Mutating a nanobody against a FeoA-like protein

The target was a ferrous iron transporter FeoA-like domain-containing protein from unclassified Candidatus Aminicenantes: MISLLEAPQDKPLRIVAIQGPEGARRRLLSLGLRTGIMVELSSQAPFGGPVLVKDKEKGMCFALGRGIARRIQVDIVDGRK

The starting binder was a nanobody: QVKLEESGGGLVQAGRSLRLSCAASEHFSGFPAMGWFRQAPGKERESVAVIAIQIDDPSYADSVKGRFTISRDNAKKTLYLQMNSLKPEDTAVYYCAAISQRNVGKPSWGQGTQVTVSS

The site was largely nonpolar, running from target loop residues P46 and F47 across the M60–L64 strand to helical R27 and L31. Binder A33, F37, V50, A97, I99 and P107 surrounded target F47, while CDR2 reached the helix.

All structures and outcomes here were computational predictions, not measurements. Numbering is sequential along each chain, not by an antibody scheme. Each round mutated the incumbent, the best binder so far.

In round 1, F31L/A52M/D57E scored above the start and became the incumbent. Alanine 52 had touched only target A63, whereas the longer methionine also reached P50, L64 and G65, plausibly filling nonpolar space. Binder position 31 stayed off the interface and 57 remained marginal, while Q54 gained hydrogen bonds to the target backbone.

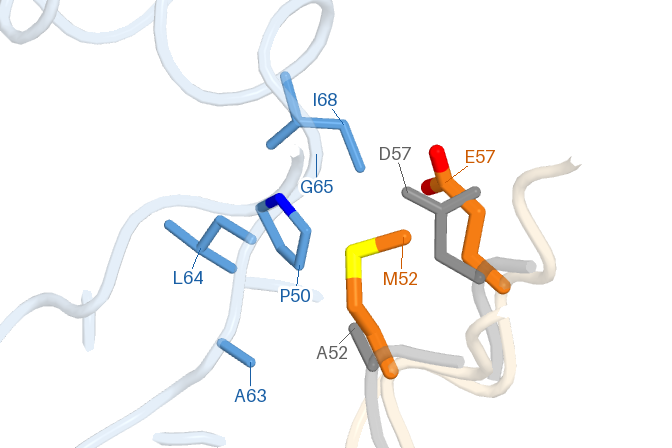
A52M/D57E near target P50, A63, L64, G65 and I68, with old side chains gray, new ones orange and target residues blue. Here and below, any dashes link polar atoms that lie close in one sampled model; a bond that most other predictions lack is treated as absent in the text.

In round 2, G35Y/I55V/I99Y scored far below the incumbent, with no reliable pose. Binder I99 had rested against target F47 and G35 had grazed it, so two tyrosines may have crowded that ring.

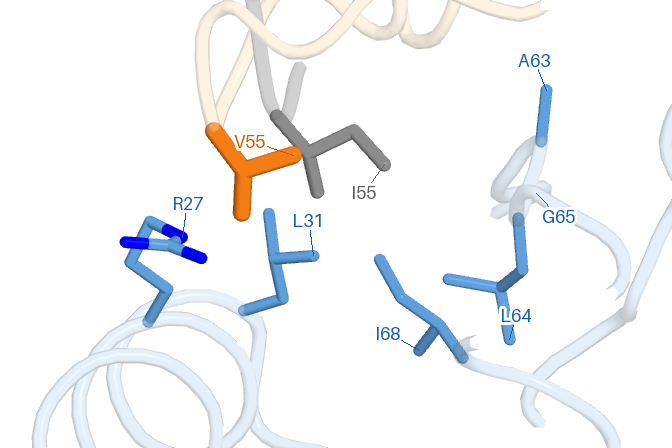
I55V near target R27, L31 and L64.

Round 3's G35I/A98I/V104T/G105A was predicted to be severely damaging. The binder could not be confidently placed. Its small G35, A98 and G105 had bordered the target's Q44–F47 loop, where larger residues perhaps lacked room.

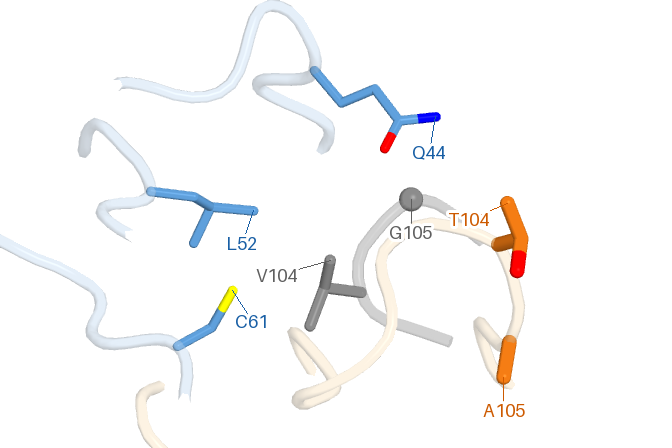
V104T/G105A laid onto the earlier pose, near target Q44, L52 and C61.

P32S/A98L/G105F, in round 4, also scored far below the incumbent. The pose shifted, with the new phenylalanine meeting target E40, L41, S42 and K54, while binder A33, F37 and V50 let go of target F47. The added contacts apparently could not replace that enclosure.

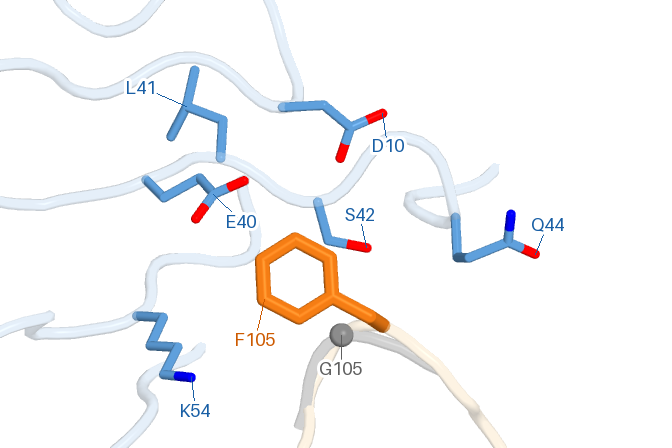
G105F near target E40, L41, S42 and K54, with the old binder laid onto the new pose.

Round 5's P32V/V50I/P58K/P107A was predicted to be advantageous and was carried forward. Valine 32 settled against target C61, F62 and A63, which proline had only brushed, and isoleucine 50 reached target P50 as well as F47. Binder A107 kept only target F47, and K58 made no lasting contact. Binder I55 gained target L28 and I68, and E57 hydrogen-bonded to the backbone of target G65. Broader nonpolar packing may have outweighed the loss of binder Q54's bonds to the strand.

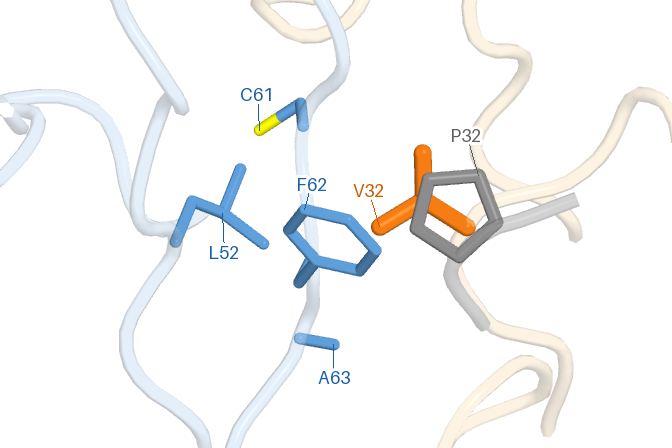
P32V near target C61, F62 and A63.

In round 6, Q54F/V104T scored above the incumbent and replaced it. Phenylalanine kept glutamine's contacts with target L31 and F62 and added M60, although a backbone hydrogen bond to R27 disappeared. An aromatic ring plausibly suited this greasy patch. However, threonine 104 retained target C61 and binder Q101 regained target M60, so neither mutation could take sole credit.

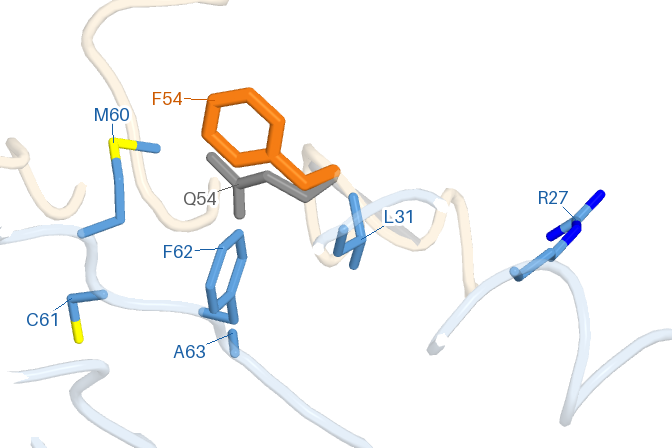
Q54F near target L31, M60 and F62.

V32M/M34Y/D56Y/Q101Y, in round 7, was predicted to be highly damaging and gave no dependable pose. Every side chain grew, and tyrosine removed the binder Q101 amide that had bonded to the backbone of target C61. Either crowding or that loss could have mattered.

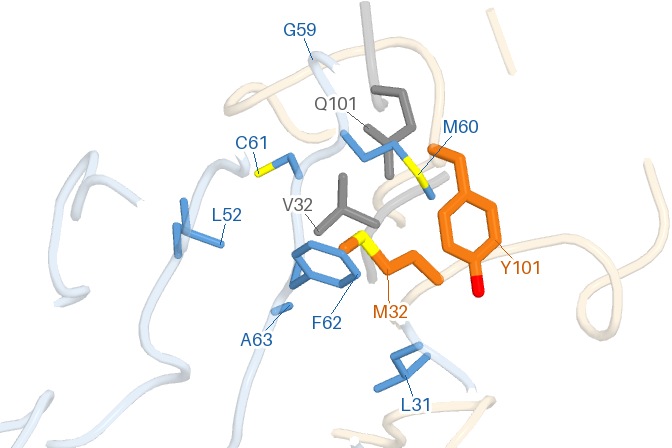
V32M/Q101Y near target M60, C61 and F62.

In round 8, F54R/I99L/Q101R scored far below the incumbent. Arginine 54 kept target F62 but lost L31 and M60, and arginine 101 lost the bond to target C61. Leucine 99 preserved its loop contacts, suggesting that the trouble lay with charged groups beside the nonpolar strand.

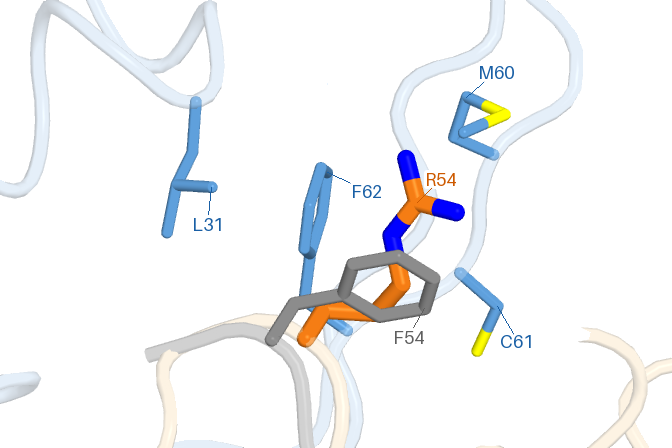
F54R near target L31, M60 and F62.

Round 9 tried D56P/T104Q, which was predicted to be very damaging. Glutamine 104 left target C61 and merely grazed Q44, while binder A107 lost target F47. Position 56 stayed peripheral, though proline might have strained CDR2.

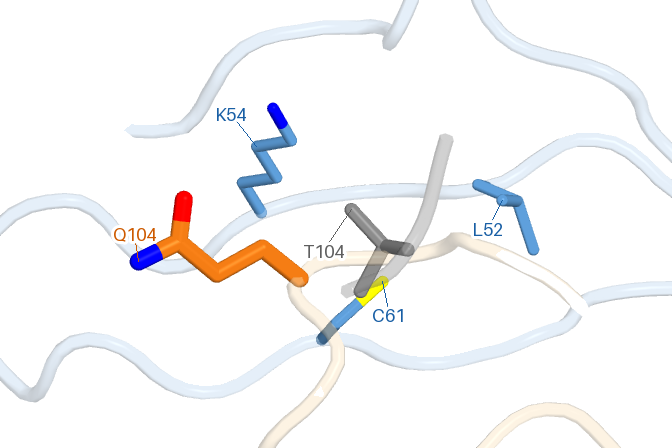
T104Q near target L52, K54 and C61.

Q101L/T104V/K106Y scored far below the incumbent in round 10, leaving the pose uncertain. Valine 104 had been accommodated earlier, which cast more suspicion on its companions. Leucine, notably, could not reproduce glutamine's side-chain hydrogen bond to target C61.

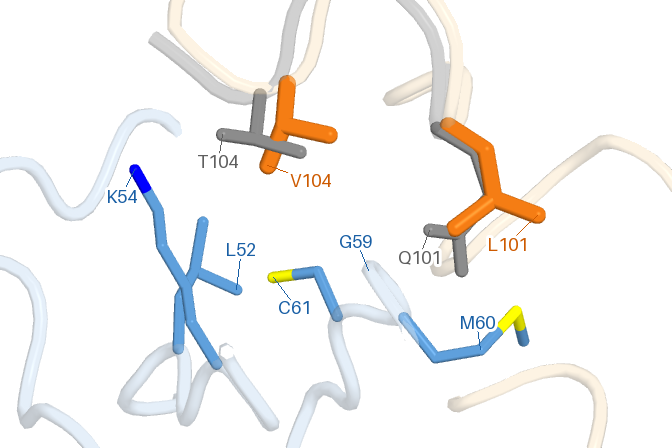
Q101L/T104V laid onto the earlier pose, near target L52, M60 and C61.

In round 11, V32E/D56E/A97M/T104I was predicted to be severely damaging. No trustworthy pose emerged. Glutamate 32 may have buried a charge where valine had covered the target strand, and methionine 97 may have overfilled alanine's place beside target F47.

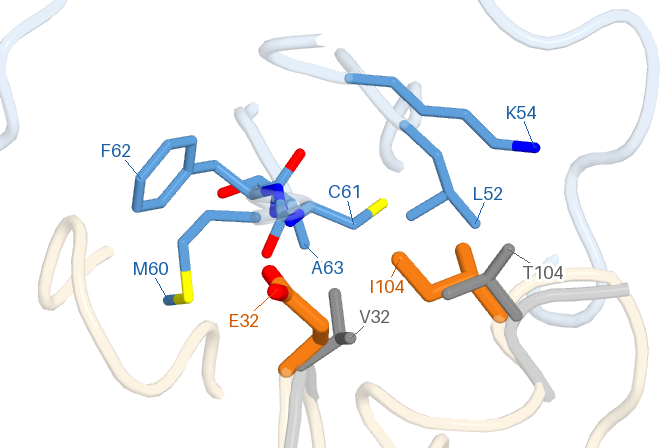
V32E/T104I laid onto the earlier pose, near target L52, C61 and F62.

Round 12's V32I/I55T/E57L scored far below the incumbent. Isoleucine 32 kept valine's partners, but the smaller, polar threonine 55 lost target L28, L64 and I68 and only skimmed R27 and L31. Leucine 57 met target R27 but gave up I68 and the G65 hydrogen bond. A loosened CDR2 seemed the likeliest cause.

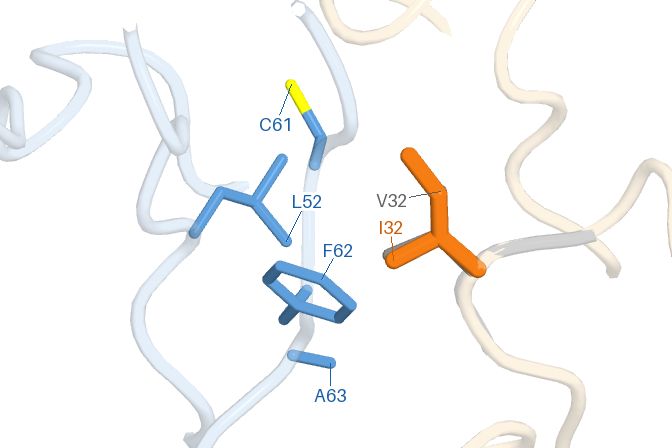
V32I near target C61, F62 and A63.

Round 13 restored three starting residues with V32P/M52A/F54Q, which was predicted to be strongly damaging. The binder had no convincing placement, consistent with V32, M52 and F54 jointly holding it along the target strand.

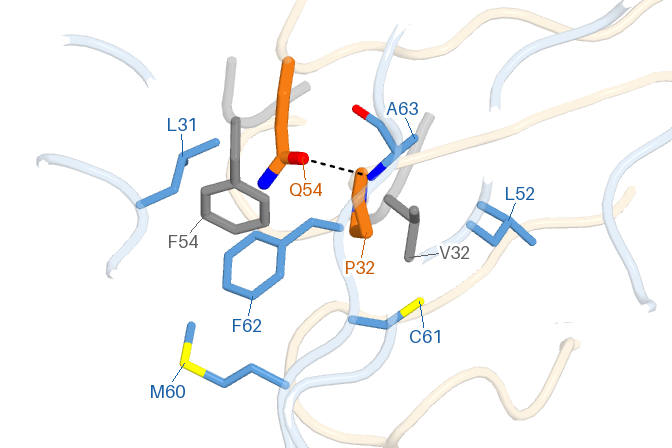
V32P/F54Q near target L31, M60, C61 and F62.

A33P/M34F/I99Q/G105W, in round 14, scored far below the incumbent, again without a reliable pose. Binder A33 and I99 had flanked target F47, and the other two positions had lightly touched its loop. Added rigidity, polarity or bulk could each have disturbed this pocket.

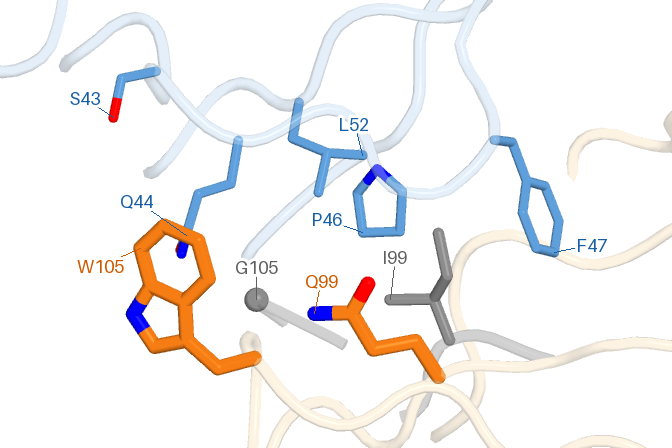
I99Q/G105W laid onto the earlier pose, near target Q44, P46 and F47.

In round 15, F54S/I55V/D56N/A97I was predicted to be highly damaging. Serine 54 bonded to the backbone of target A63 but abandoned L31 and M60, and valine 55 reached less of the helix. As the pose shifted, binder A33, F37 and I50 lost target F47, perhaps because isoleucine 97 displaced it.

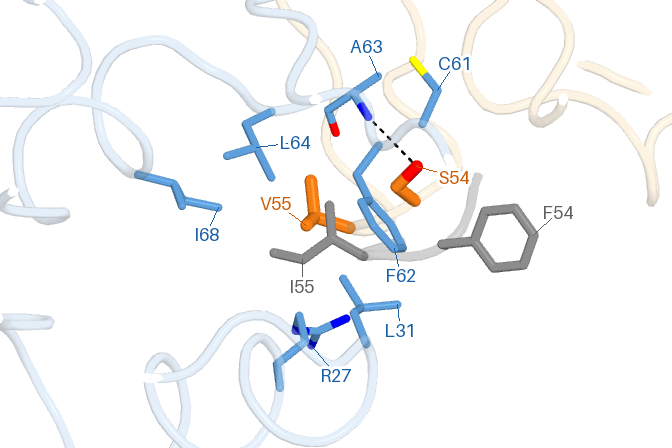
F54S/I55V near target R27, L31, F62 and A63.

Round 16's M52Q/D56N/I99F/A107G scored far below the incumbent and docked differently. Glutamine 52 traded methionine's broad packing for target F62 and a bond to the A63 backbone. Neither binder position 99 nor 107 still touched target F47. Again, a new hydrogen bond seemed poor compensation for lost packing.

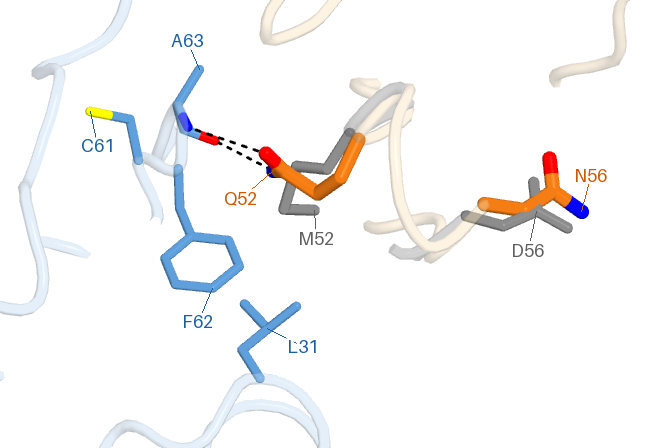
M52Q/D56N near target F62 and A63, with the old binder laid onto the new pose.

In round 17, V32I/T104V scored below the incumbent. Both residues kept their partners on the strand, although binder Q101 lost target M60. The contacts did little to explain the decline.

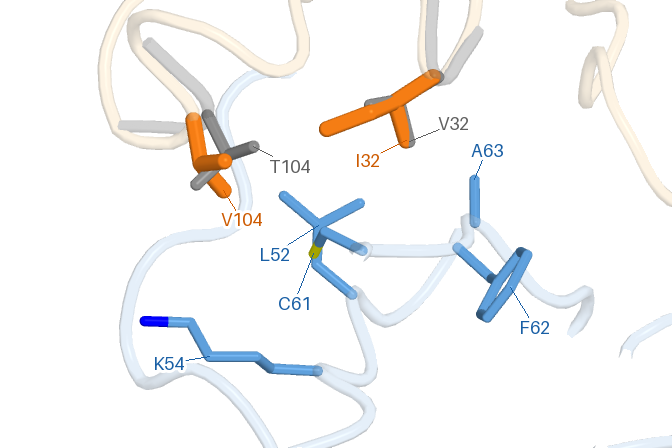
V32I/T104V near target C61, F62 and A63.

D56G/I99E, in round 18, was predicted to be damaging. Glutamate still lay against target P46 and F47, probably an unfavorable setting for a charge, and glycine lost a faint contact with target R27. Binder V32 and T104 gained target L52, but V32 slipped off target F62 and A63.

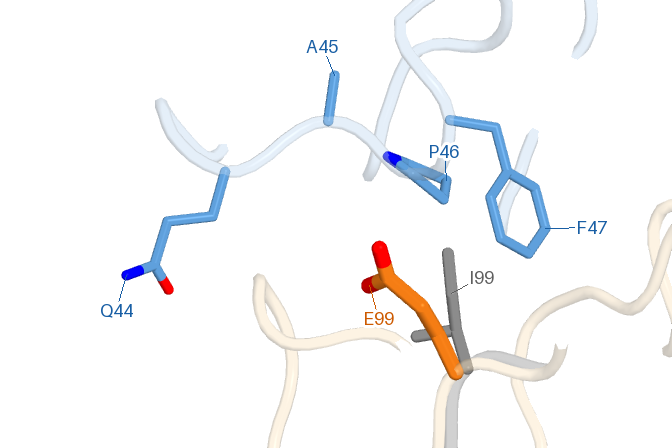
I99E near target P46 and F47.

The best design was therefore that of round 6, carrying F31L/P32V/V50I/A52M/Q54F/D57E/P58K/V104T/P107A. It scored far above the start, with a confidently predicted interface.

Its sequence was: QVKLEESGGGLVQAGRSLRLSCAASEHFSGLVAMGWFRQAPGKERESVAIIMIFIDEKSYADSVKGRFTISRDNAKKTLYLQMNSLKPEDTAVYYCAAISQRNTGKASWGQGTQVTVSS

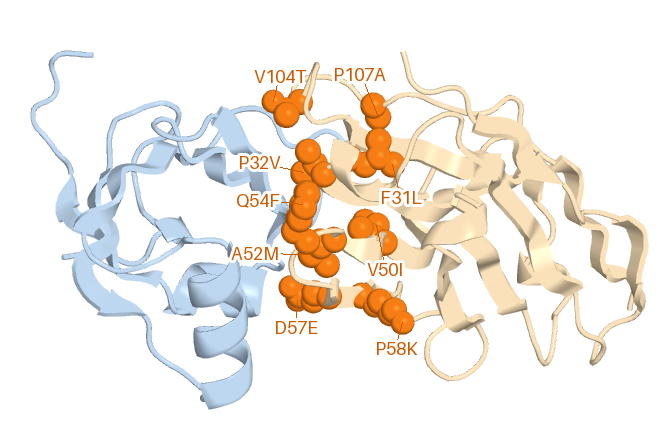
The final complex, with the target pale blue, the binder pale orange and mutated side chains as orange spheres.

The predictions favored a binder that enclosed target F47 in a nonpolar pocket, with small residues at 33, 97 and 107, aromatic F37, and aliphatic I50 and I99. Along the target strand and helices, they favored hydrophobic coverage from compact V32, long M52, aromatic F54 and branched I55. Polar side chains suited particular places: binder E57 and Q101 bonded to the target backbone at G65 and C61, respectively, and small T104 sat against target C61.

The predictions disfavored extra bulk near the target loop at binder positions 35, 97, 98 and 105, charged or polar replacements at 32, 52, 54, 55 and 99, and removal of Q101. Because mutations always came in groups, these preferences remained inferences about individual positions.